Client: The site on this FMN-binding negative transcriptional regulator from Pseudomonadota is mostly helical, with charged and hydrophobic side chains intermixed. How does a binder cover the greasy parts without burying a charge that has no partner?

The target sequence is: MHIPSDYEIKDKAIIAAFMQQYPFAQVVCAGDTFPIVNHMPLLYDAEQHCLWGHLAKNNPDLNQLTNSRITVVFSGTHGYISPDWYEKTGVPTWNYQAVHVTGTCHIDTSEKITQKIVDELSELHQKSLGLSWVNDYNPAMLSAIVALKIDIHDMRCQFKLSQDRSAIDRKNVIIALQENGQPELAEAMKQAFKL

The starting 90-residue minibinder is: GSGLRMRDRPLTEEQKVELVKDLFMLADRYVEHAEAAAEGSEEGRAKAEKTWRDIEEQIAALRRQASPELLLRLIARAAPEYEEDKAREQ

This is the structural model for those sequences.
Amino acid sequence: MHIPSDYEIKDKAIIAAFMQQYPFAQVVCAGDTFPIVNHMPLLYDAEQHCLWGHLAKNNPDLNQLTNSRITVVFSGTHGYISPDWYEKTGVPTWNYQAVHVTGTCHIDTSEKITQKIVDELSELHQKSLGLSWVNDYNPAMLSAIVALKIDIHDMRCQFKLSQDRSAIDRKNVIIALQENGQPELAEAMKQAFKL
Amino acid sequence: GSGLRMRDRPLTEEQKVELVKDLFMLADRYVEHAEAAAEGSEEGRAKAEKTWRDIEEQIAALRRQASPELLLRLIARAAPEYEEDKAREQ
């Protein structure tokens, strides 16, 4: 992934927080003819430097995923930026946030590991809603899924948020995004502008 | 485009107050970068130059949106709000 230097985020804490904020990712691996894409929430494990997820045992892509090189995409907020929002002339563009992870994907059939990952993902998302979850599993449910572990080789992070524009241009874009129903992208720009 | 350019449309008073608060923030950042430049930082010098141009453009935008009389009232309102915002961020 080519990332212009103005847009690259190298701070590991920011990257980790981003993956926690946007955990629903795309896992891309090679297929026989076309790339294969699986969508799933992933948990970043900083101690092991890996990503955890789970899949149904009957997922037809398991063979292609097992021991494969893969790319994972975590997508944040994004949107079209009109040059009509600038003080000076510019060109139409898109702002966006993304993390790309490259690594090796492993399938783990241990029900103990699978239970741990399901519990951790569920608890994280339940807490974010102010809810709690009683851990009461039907054992047959755990036997129908497998754990997915991605050993991370590299992480690249791009926040393209008009950092190359003047402060007034960025402020005008923020105002326009708020008025056009894109408050999440506007907020991402406000945070970058503070930096 | 077919719409009114952003620089040509009138802003609300609240939006104008925010532009003044942004100018105060740019001034604070200019000082930080200028101090780093004075200590020999090449990165500090580049950031100070960029921040100075941002300040010039912010002033130009404010002059399009406010008479000198209105600007004084906006500053009187924005200054305590800016200091209050900074205190909350600590």

Consultant: We can weigh substitutions against a template, the best design up to that point. Every structure and effect here comes from computer prediction rather than measurement.

Client: What does Gln58Lys/Ala61Ile, in the binder's second helix, do to the starting design?

Consultant: The variant is predicted to bind worse. Neither it nor the start has a reliable placement on the target, so contacts cannot explain the difference. The start remains the template.

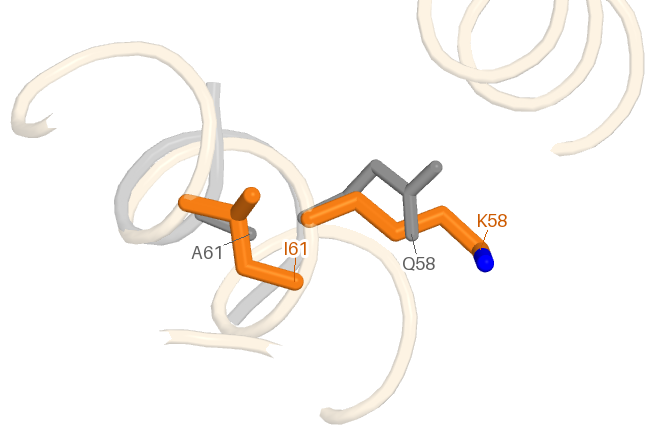
Gln58Lys/Ala61Ile, with the old binder laid onto the new pose and no target residue near enough to draw; close-ups show old side chains in gray, new ones in orange and target residues in blue. These views use one predicted model apiece and draw its polar contacts as dashes; the text follows the consensus of the predictions, so the two can differ.

Client: And Glu18Asp/Asp54Phe, one in each of the first two helices?

Consultant: Predicted binding is weaker. One acid is shortened and another becomes an aromatic ring, but the placement stays uncertain and offers no explanation. Both are dropped.

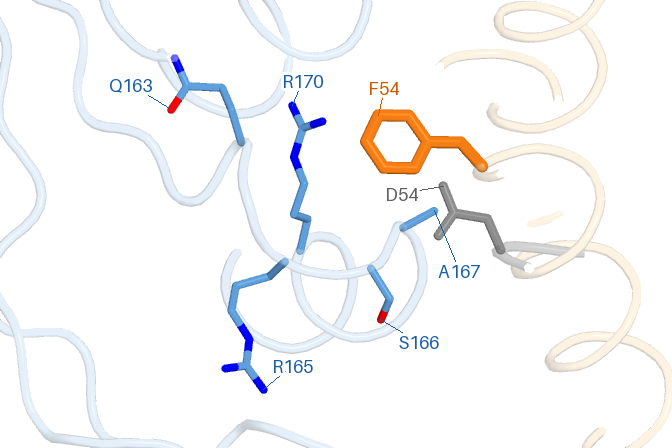
Asp54Phe with target residues Gln163, Arg165, Ser166, Ala167 and Arg170.

Client: What about Glu18Asp/Asp22Ser, both in the first helix?

Consultant: This pair is predicted to diminish binding. It removes a negative charge, though without a dependable pose I cannot tie that to any interaction. The template is unchanged.

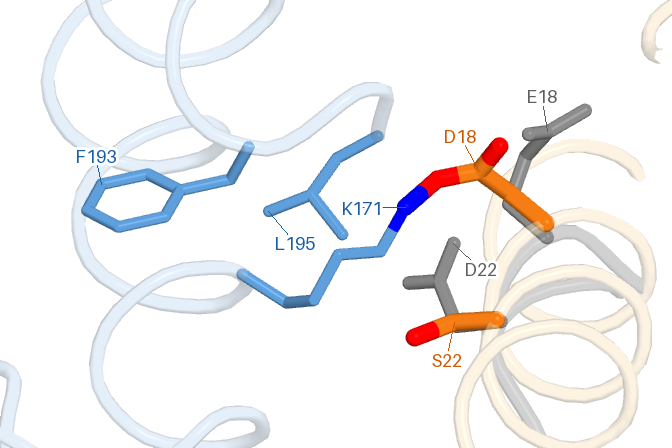
Glu18Asp/Asp22Ser with target residues Lys171, Phe193 and Leu195.

Client: How does Gln58Tyr fare?

Consultant: Predicted affinity increases greatly. The binder now has a defined pose, with Tyr58 lying against the target's Ala167, Ile168 and Lys171. A broad ring can cover small hydrophobic groups and the carbon stem of a lysine, so it probably provides an anchor that flexible, polar glutamine cannot. This single substitution earns the credit and enters the template.

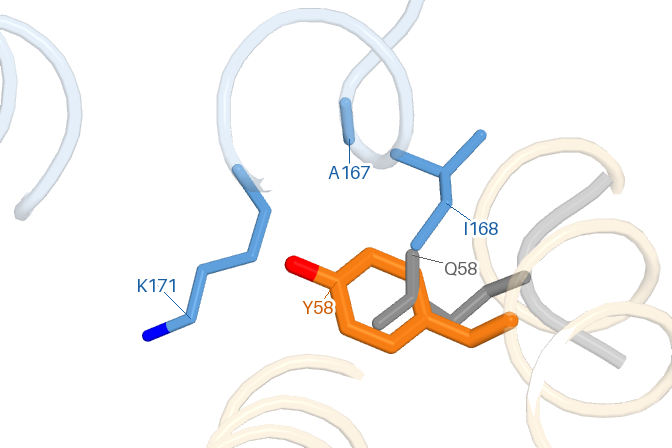
Gln58Tyr with target residues Ala167, Ile168 and Lys171.

Client: What happens with Arg29Asn/Ala61Leu?

Consultant: It is predicted to bind better. In the first helix, Arg29 hydrogen-bonds to the backbone of the target's Phe193 and Lys194; Asn29 gives up those bonds but still rests against Lys194. Leu61 meets the target's Ile168 as alanine does, with more hydrophobic surface to offer.

Elsewhere, the binder's Asp22 gains a salt bridge to Lys190, Met25 settles against that lysine, and Leu26 reaches Phe193. Asp22 loses its packing with Lys171, and the binder's Met6 loses contact with Asp84 and Ile175. A better-seated first helix may explain the gain, but neither substitution is isolated. Both go forward.

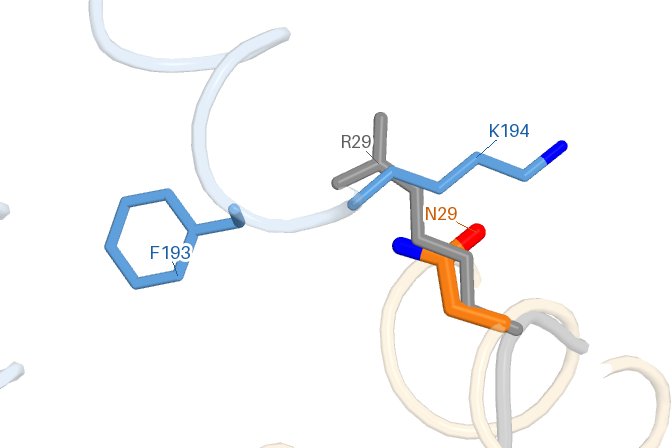
Arg29Asn with target residues Phe193 and Lys194, the old binder laid onto the new pose.

Client: And Met25Glu/Arg64Glu?

Consultant: Predicted binding is much weaker. Glu25 only grazes the target's Phe193 and Lys194, where methionine lies against Lys190. In the second helix, Arg64 forms a salt bridge with the target's Glu87, whereas Glu64 finds no lasting partner, plausibly because acids repel. The pose shifts, making new contacts through the binder's Arg5 and Met6 but losing those of Leu11 and Gln15. The template stays.

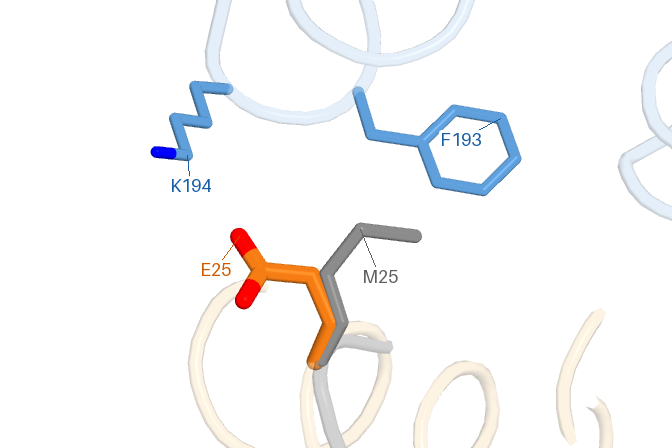
Met25Glu with target residues Phe193 and Lys194, the old binder laid onto the new pose.

Client: What is the effect of Leu4Gly/Lys50Arg?

Consultant: The pair is predicted to boost binding. Binder position 4 lies in a loop and has no consistent target contact either way. Lys50, in the second helix, bonds to the backbone of the target's Phe193 but sits near the positive Arg170. Arg50 bonds to the backbone of Leu195 instead. Arginine is also positive, so its reach may simply put the charge in a more comfortable place, although Gly4 could contribute. Both join the template.

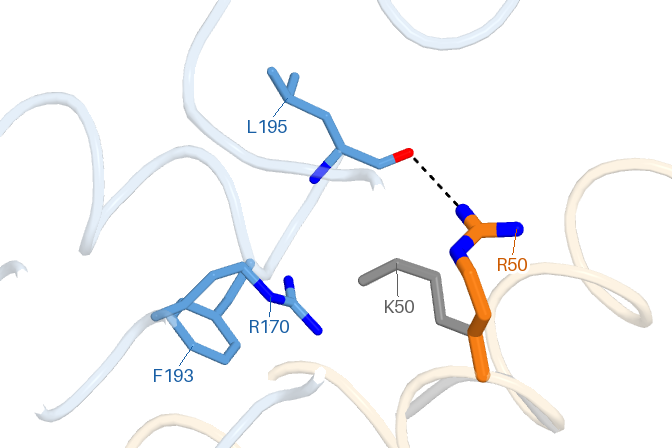
Lys50Arg with target residues Arg170, Phe193 and Leu195.

Client: How about Asn29Ser/Arg64Lys?

Consultant: By the model, this variant is far less likely to bind. Ser29 hardly reaches the target's Lys194, and Lys64 merely brushes Glu87, with the salt bridge gone. The binder's Glu32 also loses its bridge to Lys194, despite new contacts from Glu18 and Met25. Both replacements are shorter, so reach may matter even when polarity or charge is kept. Neither is retained.

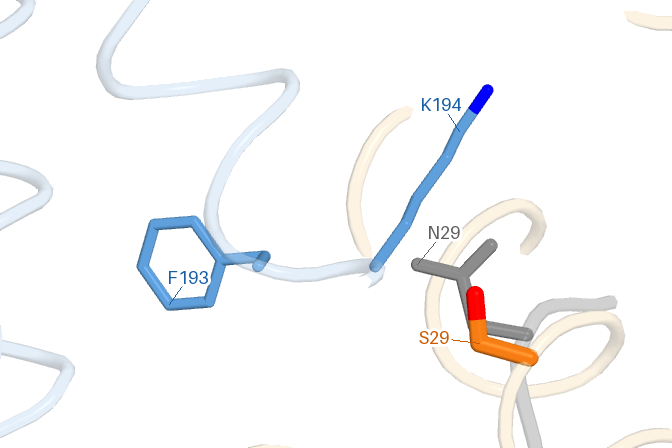
Asn29Ser with target residues Phe193 and Lys194.

Client: What does Gln15Glu/Glu57Arg do?

Consultant: Predicted affinity decreases sharply, and the pose becomes unreliable. The template's Gln15, in the first helix, hydrogen-bonds to the target's Glu179. Its Glu57, in the second, nestles against Ser166, Ala167 and Ile168 and bonds to the backbone of the latter two. Exposed backbone NH groups at the start of a helix suit a carboxylate, and arginine cannot accept their hydrogen bonds. Glu15 would also face another acid. Either could be responsible, and both are discarded.

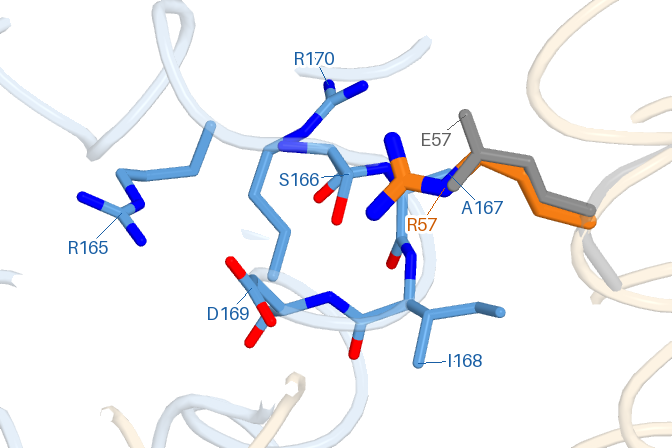
Glu57Arg with target residues Arg165 through Arg170, the variant laid onto the template's pose.

Client: And Leu11Glu/Glu57Lys?

Consultant: It is predicted to bind much worse, with no trustworthy placement. The binder's Leu11, in a loop, covers the target's Ile175, a hydrophobic surface ill suited to glutamate. Lys57, like arginine, cannot accept the backbone hydrogen bonds. That suggests position 57 needs an acceptor, though neither variant changes it alone. We keep the template.

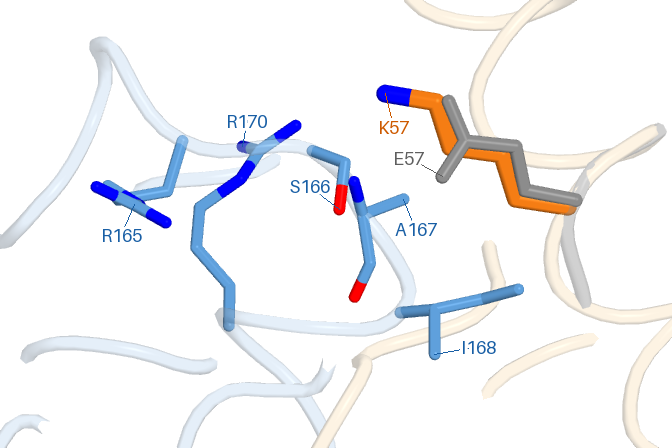
Glu57Lys with target residues Arg165, Ser166, Ala167, Ile168 and Arg170, the variant laid onto the template's pose.

Client: What about Leu11Thr/Tyr58Phe?

Consultant: Predicted binding is far weaker, and the model no longer settles on a pose. Threonine offers the target's Ile175 less hydrophobic surface than leucine. In this template Tyr58 contacts Ala167, Lys171 and Phe193, and phenylalanine keeps the ring while removing the hydroxyl. The contacts show no hydrogen bond for that hydroxyl, so I cannot say it is essential; Thr11 could account for the loss. Neither goes forward.

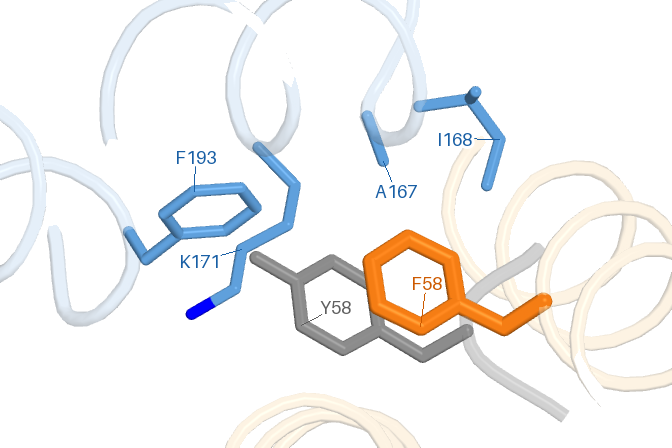
Tyr58Phe with target residues Ala167, Ile168, Lys171 and Phe193.

Client: How does Leu26Ala/Tyr58His compare?

Consultant: It is predicted to diminish binding greatly, leaving the placement uncertain. The binder's Leu26 and Tyr58 both touch the target's Phe193, from different helices. Alanine is much shorter and histidine is smaller and more polar, so together they probably leave that ring poorly covered. The template stands.

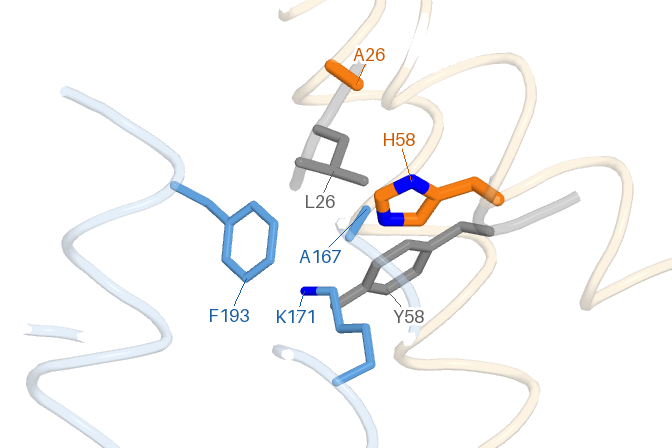
Leu26Ala/Tyr58His with target residues Ala167, Lys171 and Phe193.

Client: And Asp22Trp/Lys47Leu?

Consultant: The model makes binding much less likely and gives no dependable pose. The template's Asp22 bridges the target's Lys171 and Lys190, and tryptophan would put a bulky neutral ring between those charges. Lys47, in the second helix, lies against the target's Leu195, a contact leucine could in principle make. The lost charge pairing is therefore my likelier suspect, without proof. Both are set aside.

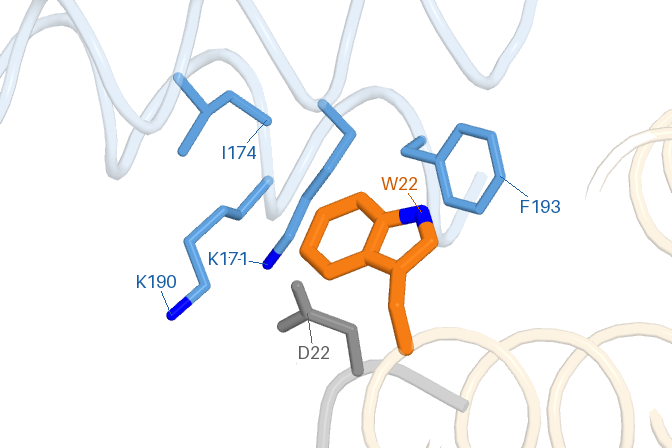
Asp22Trp with target residues Lys171, Ile174, Lys190 and Phe193.

Client: What comes of Gln15Glu/Asn29Lys?

Consultant: Predicted affinity decreases steeply. Glu15 replaces the hydrogen bond to the target's Glu179 with a close approach of negative charges. Lys29 keeps contact with Lys194 and adds a bond to its backbone, and the binder's Glu89 gains a salt bridge there. However, Leu11 leaves Ile175, while Asp22 and Met25 lose Lys190. Repulsion may pry the first helix loose, but Lys29 could share the blame. The template is kept.

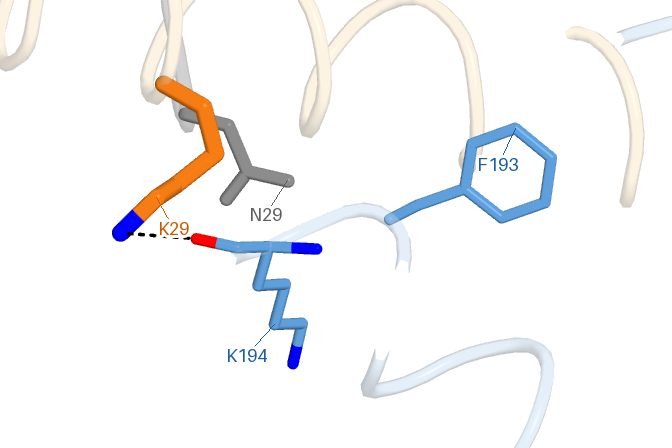
Asn29Lys with target residues Phe193 and Lys194.

Client: And Asn29Asp?

Consultant: This variant is predicted to bind far worse. Asp29 only skims the target's Lys194 and Leu195, and the binder's Asp22, Met25 and Leu26 lose their contacts with Lys190 and Phe193. Aspartate is nearly the same size as asparagine, so its charge or lost hydrogen-bond donor probably disturbs the helix's seating. A nearby lysine does not guarantee a salt bridge. Asn29 stays.

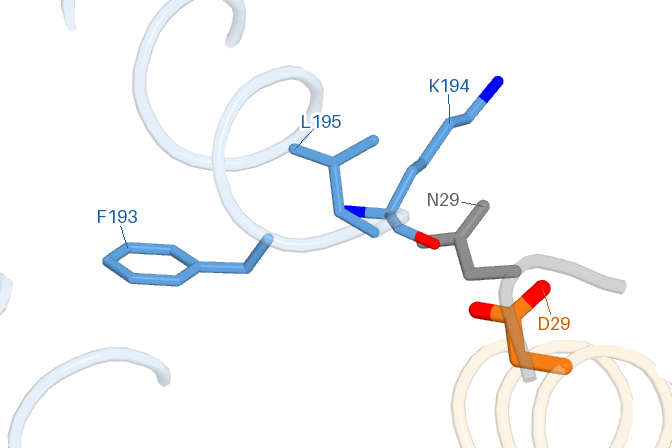
Asn29Asp with target residues Phe193, Lys194 and Leu195.

Client: Which design comes out best overall?

Consultant: The template carrying Leu4Gly/Arg29Asn/Lys50Arg/Gln58Tyr/Ala61Leu. It is predicted to bind far better than the start, with a confidently modelled interface.

Its sequence is: GSGGRMRDRPLTEEQKVELVKDLFMLADNYVEHAEAAAEGSEEGRAKAERTWRDIEEYIALLRRQASPELLLRLIARAAPEYEEDKAREQ

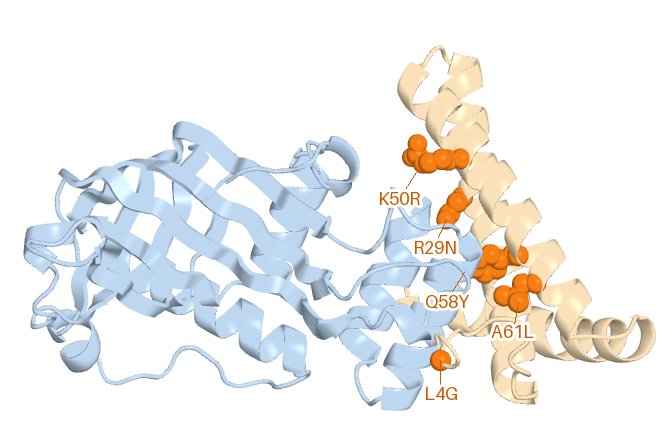
The whole final complex, with the target in pale blue, the binder in pale orange and side chains that differ from the start as orange spheres.

Client: So what does this target want from a binder?

Consultant: The predictions favor a hydrophobic center built on binder Tyr58, against the target's Ala167, Lys171 and Phe193. Around it, leucines at binder positions 11, 26 and 61 cover Ile175, Phe193 and Ile168, and Met25 lies along Lys190.

They also favor well-placed polar partners: binder Asp22 between Lys171 and Lys190, Glu57 at the backbone of Ala167 and Ile168, Gln15 at Glu179, Arg64 at Glu87, Arg50 at the backbone of Leu195, and neutral Asn29 beside Lys194.

They argue against acids at binder positions 11, 15, 25, 29 and 64, positive charge at 57, bulk in place of Asp22, and shrinking the side chains that cover hydrophobic surface. Only Tyr58 and the preference for asparagine over aspartate at 29 rest on single substitutions; the rest is inferred from pairs and modelled contacts.